# Substitutions in an antibody Fv against a cinnamoyl ester hydrolase

Target, a cinnamoyl ester hydrolase from Pseudomonadota (possibly one domain of it): MTQRGRLYGCPVEFALDALGGKWKTVIIARIKQGPLRYSELRRMIPSLSDKMLTQRLADLVEIGFVVLETSPDGKGRYALTERGQDLAAALQALYDWGSVHGRAEGVRFRSDIEAAA

Starting Fv, numbered sequentially along each chain: VH: QVQLVQSGSEVKKPGASVKVSCKASGYTFEDIIISWVRQAPGQGLEWMGWILPISGYTKYGNNLQGRVTVTTDTSTATAYMEVRSLTSDDTAVYYCARPGNIEFFDTLGVWGQGTLVTVSS VL: DVVMTQSPLSLPVTLGQPASISCRSSQSLLSRYSKADLNWFQQRPGQSPRRLIYKTSNRSSGVPDRFSGSGSGTTFTLKISRVEAEDVGIYYCMQDYKYPYTFGQGTKVEIK

This is the structural model for those sequences.
């Protein structure tokens, strides 16, 4: 899926299209901590199917947010590109907004439930 | 509740090693970076490094000249920090810390209680 | 390494009055999309550090709104609008923009 040359109504529309599809933001948040192997991502996100993880990683690589690098140990790991690092900063702002306003409205987040267990 | 509980104070002689533990609870241990920070008596804070337990990937600070190793044991949800070849300059309180949220990286949002390591002859 | 320089290093304050602590980085901490990766910690006597502010101006959960952070680039400020007795302690800025992460020297806040 390529976004090159498409006309968007505004920059926010482009950003939301780039983030579109389930799980992309979750994958980015995990990789932002450090490079991860496919199997490690699978373990961190057990509700994400192999088919969906594979597709989402391919999408993130194609649009230039993620790259598969060979680590010094010879194993391939997914890492954020500079463009992907820029997006992670924007996602942090959205997270902060959602955390404040969601809780103010009584929204429950899965991370709060799992942390309590 | 997220908690980081560290091992007790230690007294060591110069040249020895020390290994401080940090037991985590209340979250999925292997998913989140653990950082180590130390503070010499009457001094400021010094970041030592971090480990991402699921991958074993680490980053270290510059000041300990390769004498520091951080590790984890996911079966016990425990992080470890070892300093080798101790000198009196390594006398400090050693803290473990983790990010305050899992979805987006921040750094030192939740802290352990600290472990005093005293190096004296 | 990014050097973080705090001023003042000692700050005697009067209860109920405002207080301000400055932090300067040796390199710009500019971010294109969000606030700079500059954090503030409070360490009360005998306690572990507690994060007050992350990303320049975001208060951590449970931090009173009398604490505020601001700044950009290389210059950052922590303000306490009305100092309370419980605010005694040492305050540190820290950058997590570039490895290795580095702290300022600390500012000791005490009641006059």
């Amino acid at each position: 899926m390529t976004q090159r040359g498409r006309l968007y109504g505004c920059p926010v529309e482009f950003a939301l299209d780039a983030l579109g599809g389930k799980w992309k933001t979750v994958i980015i948040a995990r990789i932002k901590q450090g490079p991860l192997r496919y199997s490690e991502l699978r373990r961190m996100i057990p509700s994400l199917s192999d088919k969906m993880l594979t597709q989402r990683l391919a999408d993130l690589v194609e649009i230039g947010f993620v790259v598969l690098e060979t680590s010094p140990d010879g194993k391939g790991r997914y890492a954020l590109t500079e463009r992907g690092q820029d997006l992670a900063a924007a996602l942090q702002a959205l997270y902060d907004w959602g955390s404040v306003h969601g809780r103010a409205e009584g929204v429950r987040f899965r991370s709060d439930i799992e942390a309590a267990a | 509740q997220v908690q980081l509980v560290q091992s007790g104070s230690e007294v060591k002689k110069p040249g020895a090693s020390v290994k401080v533990s940090c037991k985590a609870s209340g979250y999925t241990f292997e998913d989140i970076i653990i950082s180590w920070v130390r503070q010499a008596p009457g001094q400021g804070l010094e970041w030592m490094g971090w480990i991402l337990p699921i991958s074993g990937y680490t980053k270290y600070g510059n000041n300990l000249q390769g004498r520091v190793t951080v590790t984890t044991d996911t079966s016990t949800a425990t992080a470890y920090m070892e300093v080798r070849s101790l000198t009196s300059d390594d006398t400090a309180v050693y803290y473990c810390a983790r990010p305050g949220n899992i979805e987006f990286f921040d750094t030192l949002g939740v802290w352990g209680q600290g472990t005093l390591v005293t190096v004296s002859s | 390494d990014v050097v973080m320089t705090q001023s003042p290093l000692s700050l005697p304050v009067t209860l109920g009055q405002p207080a301000s602590i400055s932090c300067r980085s040796s390199q710009s901490l500019l971010s294109r999309y969000s606030k700079a990766d500059l954090n503030w910690f409070q360490q009360r006597p005998g306690q572990s550090p507690r994060r007050l502010i992350y990303k320049t101006s975001n208060r951590s959960s449970g931090v009173p709104d009398r604490f505020s952070g601001s700044g950009s680039g290389t210059t950052f400020t922590l303000k306490i609008s009305r100092v309370e007795a419980e605010d005694v302690g040492i305050y540190y800025c820290m950058q997590d923009y570039k490895y290795p992460y580095t702290f300022g020297q600390g500012t000791k806040v005490e009641i006059k």

Every structure and every effect on binding below was predicted by computation, and none was measured.

## Trial 1: heavy Y57R

When introduced into the starting design, heavy Y57R impaired predicted binding. Heavy Tyr57, in CDR-H2, had rested against Pro35 in a target loop, whereas the arginine could not be placed with confidence. An aromatic ring offers proline a flat surface that a flexible, charged chain may replace poorly, although the uncertain structure left this untested. The starting design remained the baseline.

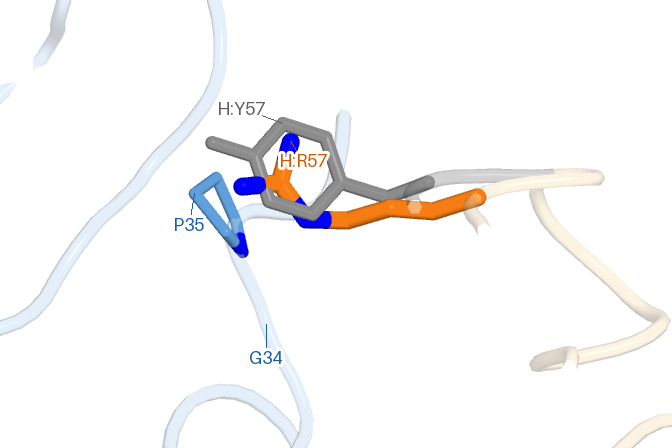
Heavy Y57R near target Gly34 and Pro35, with the old side chain in gray, the new one in orange and target residues in blue. Dashes in these pictures mark polar contacts in a single prediction; the text follows the consensus of the predictions, so the two can differ.

## Trial 2: heavy I33R

If heavy I33R was introduced, binding was expected to improve. Heavy Ile33, in CDR-H1, had leaned on target Gln33 and hydrogen-bonded to it through its own backbone. Arginine kept that bond and also reached the backbone of target Gln33, which isoleucine's nonpolar side chain cannot hydrogen-bond to. Elsewhere, heavy Asn101 gained a hydrogen bond to target Tyr95, while heavy Asp31 lost its backbone bond to target Gln33. A long hydrogen-bond donor seemed to suit this end of the target helix, and the variant became the baseline.

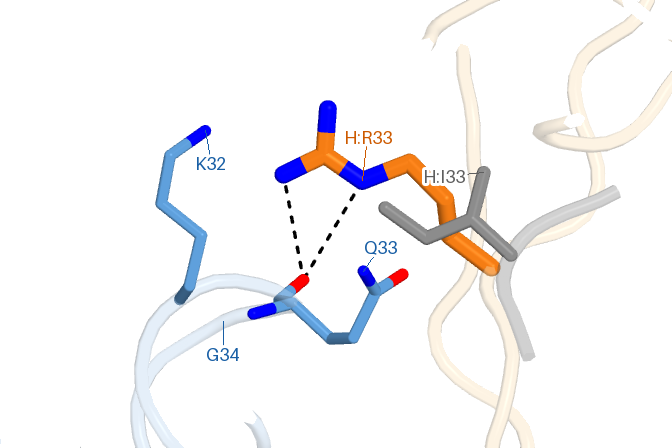
Heavy I33R beside target Lys32, Gln33 and Gly34.

## Trial 3: heavy I54D

The complex with the heavy I54D variant was predicted to be far weaker than the baseline. Heavy Ile54, in CDR-H2, had nestled against target Glu40, Arg43 and Met44, and no reliable placement emerged for aspartate. Although Arg43 might seem a natural partner for an acid, the substitution removed a hydrophobic surface from Met44 and risked repulsion from Glu40. Either could have caused the loss. Isoleucine was kept.

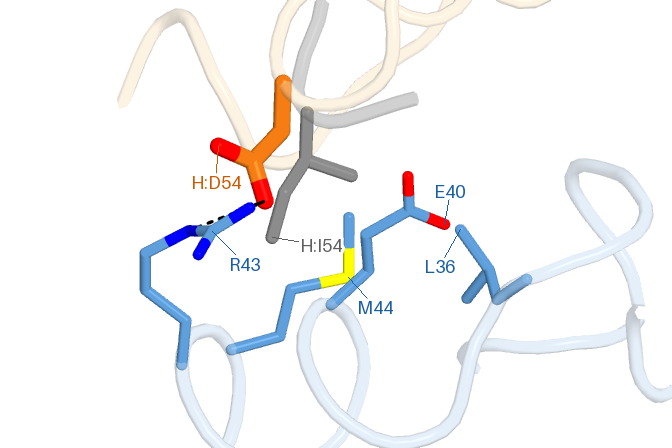
Heavy I54D with target Leu36, Glu40, Arg43 and Met44.

## Trial 4: heavy F105Y

With heavy F105Y installed, the Fv was modelled as a roughly equivalent binder. Heavy Phe105, in CDR-H3, had contacted target Lys32, Ala88 and Gln92. Tyrosine stayed against Lys32, gave up Ala88 and engaged Gln92 through a backbone hydrogen bond. The exchange of nonpolar contact for a polar one apparently broke even, and the baseline stood.

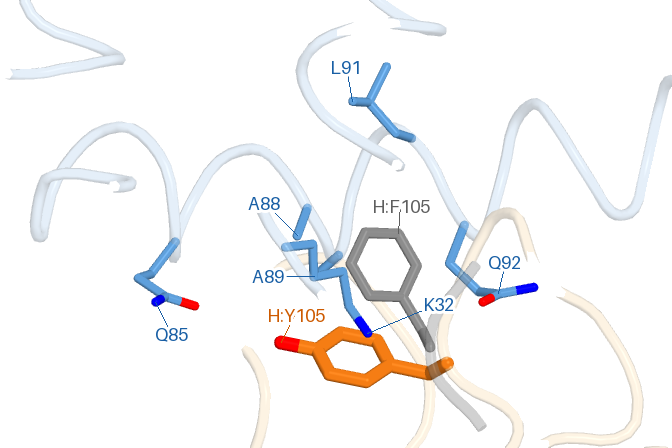
Heavy F105Y among target Lys32, Ala88, Leu91 and Gln92.

## Trial 5: heavy I32L + L52Q + I54V

Introduced together, heavy I32L + L52Q + I54V improved predicted binding. In CDR-H1, Leu32 settled against target Gln33, which isoleucine had only grazed. In CDR-H2, Gln52 covered the same target residues as leucine had: Gln33, Gly34 and Leu36. The smaller Val54 kept target Glu40 and Met44 and traded Arg43 for Leu36, remaining hydrophobic where aspartate had not.

The surrounding contacts shifted too. Heavy Asp31 left target Met44 and formed a salt bridge with Arg30, while heavy Glu30 lost its salt bridge with target Arg43. Heavy Ser55 gained a hydrogen bond to the backbone of target Pro35, and heavy Ile102 took over target Ala29 from heavy Phe104. The gain may have reflected this wider resettling, and no single substitution could be credited. All three entered the baseline.

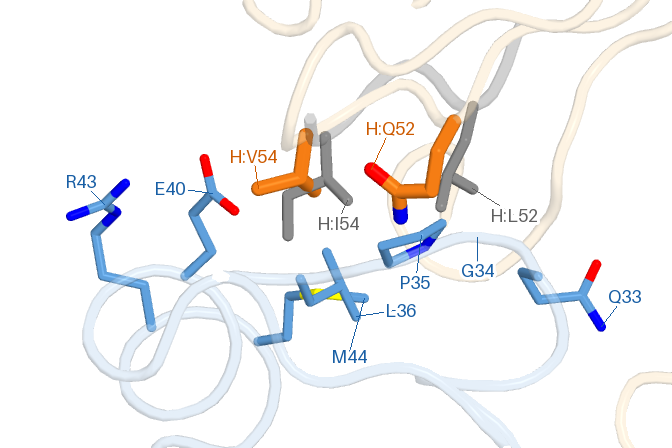
Heavy L52Q and I54V near target Gln33, Gly34, Leu36, Glu40 and Met44.

## Trial 6: heavy I102Y + E103G + F105Y

If heavy I102Y + E103G + F105Y was introduced into CDR-H3, binding was expected to stay about the same. Tyr102 left target Ala29 and Arg30 for Ser111, and Gly103 lost the contact glutamate had made with target Tyr95. Both kept their backbone hydrogen bonds to target Lys32. Tyr105 lay against target Gln92 instead of Lys32, Ala88 and Leu91.

Heavy Phe104 lost target Tyr95 and its backbone bond to Lys32, but came to rest against Ile28 and Lys32. Heavy Thr28 gained a hydrogen bond to target Glu114. The loop seemed to have found a different but comparable fit, and the substitutions were not adopted.

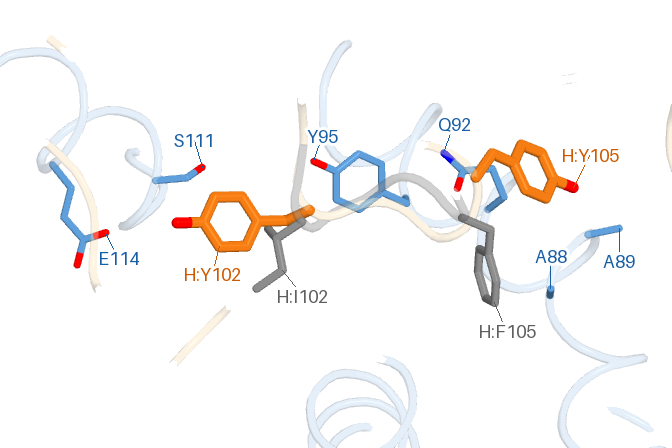
Heavy F105Y and I102Y near target Ala88, Gln92, Tyr95, Ser111 and Glu114, with the old binder laid onto the new pose.

## Trial 7: heavy F104L

The heavy F104L variant was predicted to bind more tightly than the baseline. Heavy Phe104, in CDR-H3, had made a backbone hydrogen bond to target Lys32 and lain against Tyr95. Leucine preserved both and added target Gln92, which light Asn58 in CDR-L2 now also touched. A smaller, branched side chain plausibly fitted the helix surface at Gln92 and Tyr95 better than a rigid ring. This variant became the baseline.

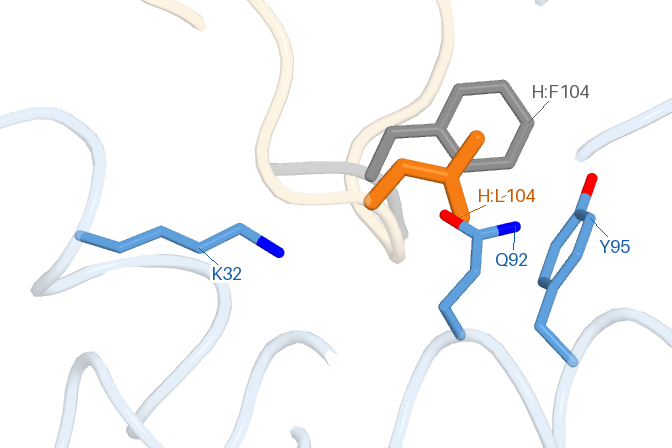
Heavy F104L with target Lys32, Gln92 and Tyr95.

## Trial 8: heavy F105Y

With heavy F105Y installed beside Leu104, the Fv was modelled as an inferior binder. Heavy Phe105 now sat against target Lys32, Leu80, Ala88 and Leu91, and tyrosine retained all but Leu80. Heavy Asn101 no longer pressed against target Tyr95, nor light Tyr54 and Asn58 against target Gln92.

The same substitution had been neutral in trial 4, when the ring had not reached either leucine. The added hydroxyl was probably harder to accommodate in this more hydrophobic setting. Phenylalanine stayed.

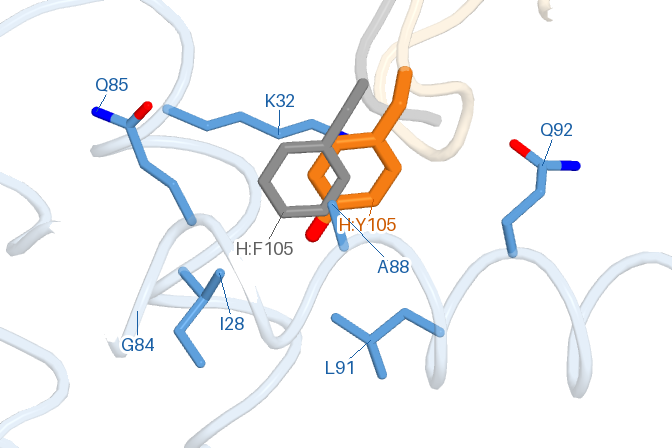
Heavy F105Y near target Ile28, Lys32, Ala88, Leu91 and Gln92.

## Trial 9: heavy I102Y

When introduced alone, heavy I102Y impaired predicted binding. Tyrosine kept the backbone hydrogen bond to target Lys32 but abandoned Ala29 and Arg30, lying instead against Arg110 and Glu114 and hydrogen-bonding to the latter. Heavy Asp31 gained a salt bridge with target Arg110, while light Tyr54 eased away from target Gln92. The new polar interactions, perhaps competing with water, seemingly did not repay the loss of isoleucine's compact fit. The baseline was unchanged.

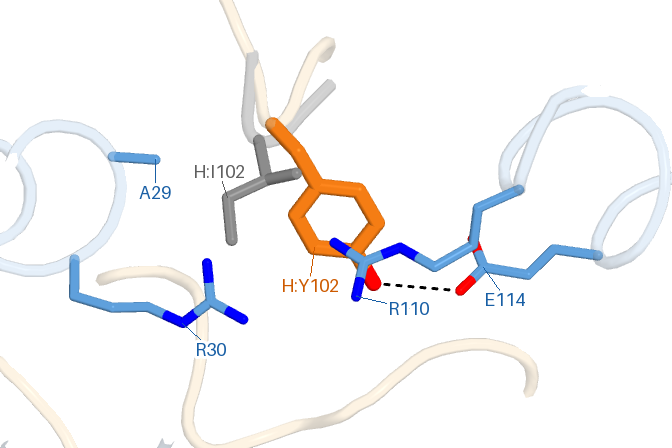
Heavy I102Y with target Ala29, Arg30, Arg110 and Glu114.

## Trial 10: heavy E103G

If heavy E103G was introduced alone, binding was expected to weaken. Heavy Glu103 had lain against target Tyr95 and made a backbone hydrogen bond to Lys32, but glycine held no lasting contact. Glycine can make that bond, as it had in trial 6, so its disappearance suggested that the added flexibility left this version of CDR-H3 less well positioned. Glutamate was retained.

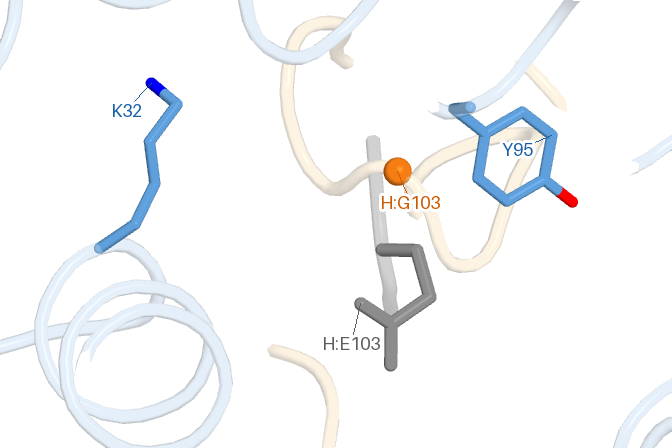
Heavy E103G beside target Lys32 and Tyr95.

## Trial 11: heavy I102Y + E103G + F105Y

The complex with heavy I102Y + E103G + F105Y, now combined with Leu104, was predicted to be far weaker than the baseline. Tyr102 moved from target Ala29 and Arg30 to Ser111 and Glu114, and Gly103 only brushed target Gln33 and Gln92. Neither kept its backbone bond to target Lys32. Tyr105 retained target Ala88 but exchanged Lys32, Leu80 and Leu91 for Ala89 and Gln92.

Heavy Leu104 shifted from target Tyr95 to Ile28, and the hydrogen bonds from heavy Asn101 to Tyr95 and from light Tyr54 to Gln92 disappeared. New contacts of heavy Ser55 with target Arg77 and heavy Tyr57 with target Ser71 evidently did not compensate.

The baseline in trial 6 had differed only in carrying Phe104, so the effect of this set depended on that neighbor. Phenylalanine may have supported the alternative loop fit in a way leucine could not. The set was discarded.

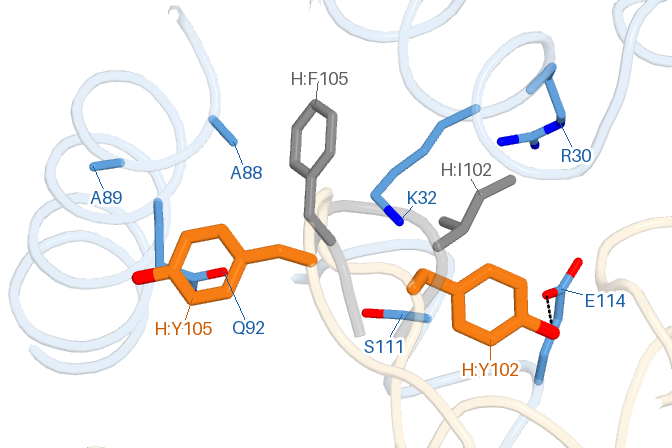
Heavy F105Y and I102Y near target Arg30, Lys32, Ala88, Gln92, Ser111 and Glu114.

## Trial 12: heavy G26N

With heavy G26N installed, the Fv was modelled as about equal to the baseline. Both glycine and asparagine at this CDR-H1 position only skimmed target Glu114. Heavy Leu32 lost its contact with target Gln33 at no evident cost. Position 26 appeared too peripheral for the side chain to matter, and glycine was kept.

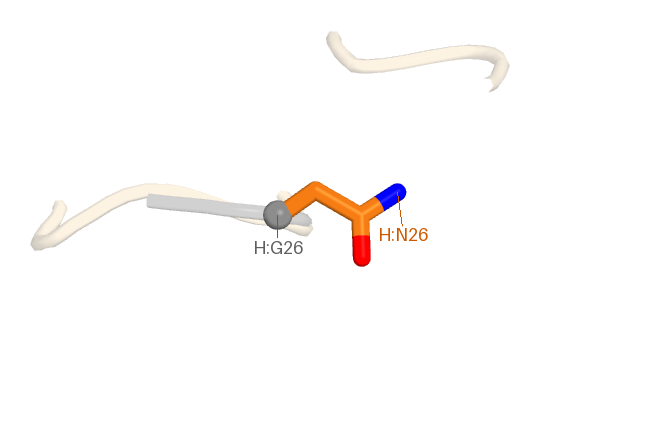
Heavy G26N, with no target residue close enough to be drawn.

## Trial 13: light Y54K

When introduced into the baseline, light Y54K had little effect on predicted binding. Light Tyr54, a framework residue, had lain against target Gln92 and hydrogen-bonded to it, whereas lysine scarcely reached it. Heavy Tyr57 gained target Ser71, and heavy Ile102 lost target Ala29. The tyrosine's contacts thus looked dispensable, which also made their loss a doubtful explanation for earlier declines. The baseline stood.

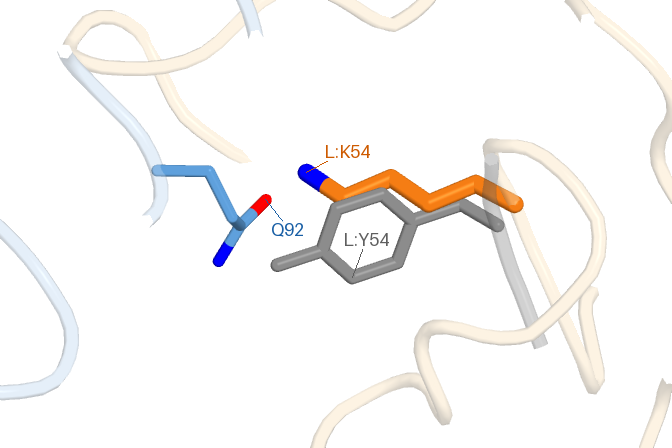
Light Y54K beside target Gln92.

## Trial 14: heavy N101W + light S34F + light Y54Q

If heavy N101W + light S34F + light Y54Q was introduced, binding was expected to weaken. In CDR-H3, Asn101 had touched and hydrogen-bonded to target Tyr95, but tryptophan lay against Ser111 instead. Neighboring heavy Glu103 lost its backbone bond to target Lys32. In CDR-L1, Phe34 rested on target Ala89 and Ala90, where serine had only skimmed Ala88 and Ala89. Light Gln54 largely let go of target Gln92.

Since lysine had been tolerated at light position 54, disruption of CDR-H3 by the bulky tryptophan was a plausible cause, though it was never tested alone. None of these substitutions was carried forward.

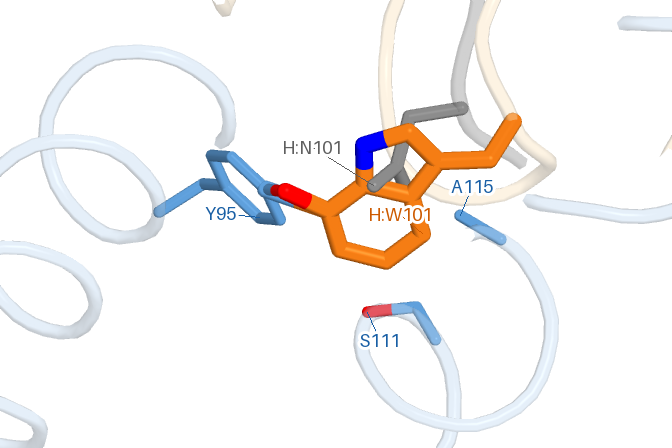
Heavy N101W near target Tyr95, Ser111 and Ala115.

## Trial 15: heavy Y57F

The heavy Y57F variant was predicted to bind about as tightly as the baseline. Phenylalanine rested against target Pro35 just as tyrosine had. Together with the decline for arginine in trial 1, this suggested that the ring mattered and the hydroxyl did not. Tyrosine remained.

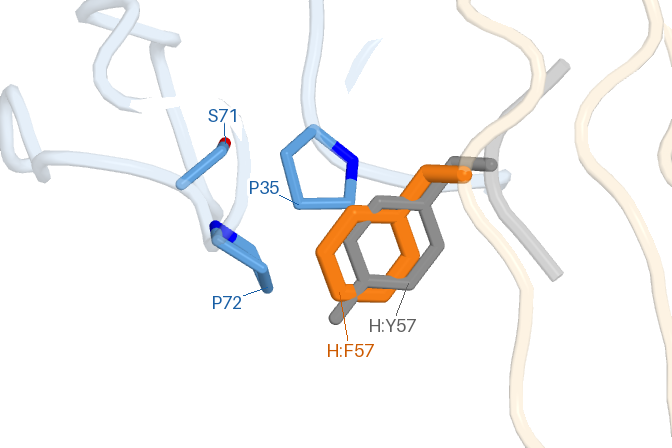
Heavy Y57F with target Pro35, Ser71 and Pro72.

## Trial 16: heavy Y27D

With heavy Y27D installed, the Fv was modelled as an inferior binder. Heavy Tyr27, in CDR-H1, had leaned on target Glu114, and aspartate put a negative charge beside that glutamate. Farther away, heavy Phe105 lost target Leu80, and light Tyr54 and Asn58 drew back from target Gln92. Repulsion and the loss of the ring probably unsettled the fit. The baseline was kept.

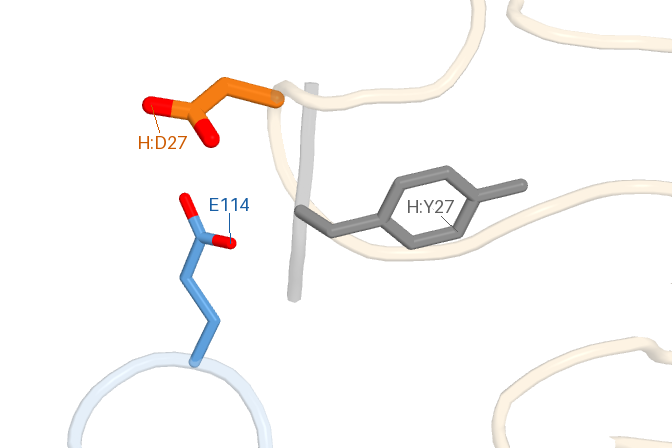
Heavy Y27D beside target Glu114.

## The resulting design

The best design was the baseline from trial 7, carrying heavy I32L + I33R + L52Q + I54V + F104L and an unchanged light chain. It was predicted to bind far better than the starting design, with moderate confidence in the modelled interface.

Its sequence was: VH: QVQLVQSGSEVKKPGASVKVSCKASGYTFEDLRISWVRQAPGQGLEWMGWIQPVSGYTKYGNNLQGRVTVTTDTSTATAYMEVRSLTSDDTAVYYCARPGNIELFDTLGVWGQGTLVTVSS VL: DVVMTQSPLSLPVTLGQPASISCRSSQSLLSRYSKADLNWFQQRPGQSPRRLIYKTSNRSSGVPDRFSGSGSGTTFTLKISRVEAEDVGIYYCMQDYKYPYTFGQGTKVEIK

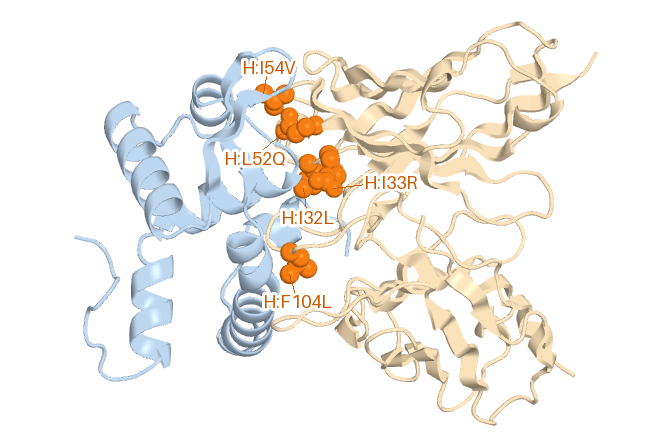
The whole final complex, with the target in pale blue, the binder in pale orange and the side chains that differ from the start as orange spheres.

## What the predictions favored for this target

The heavy chain carried most of the interface, centered on target Lys32 and Gln33. The predictions favored a long donor, arginine, at heavy position 33 to reach their backbone, and a CDR-H3 that held the backbone of residues 102 to 104 against Lys32. Within that loop they favored compact Ile102 by target Ala29 and Arg30, Glu103 rather than glycine by Tyr95, and leucine over phenylalanine at 104 against Gln92 and Tyr95. Phe105 suited the hydrophobic patch of target Leu80, Ala88 and Leu91. Less certainly, small, polar Asn101 suited Tyr95.

In CDR-H2, they favored an aromatic ring at position 57 against target Pro35 and a branched hydrophobic residue at 54 against Leu36 and Met44. Heavy Leu32, Gln52 and Val54 were supported only as a group. Heavy position 26 and light position 54 each tolerated a change.

The predictions argued against acids at heavy positions 27 and 54, next to target Glu114 and Glu40, and against arginine at 57. With Leu104 in place, they also disfavored tyrosine at 102 or 105 and glycine at 103, most strongly in combination, so tolerance in one version of CDR-H3 was a poor guide to the next.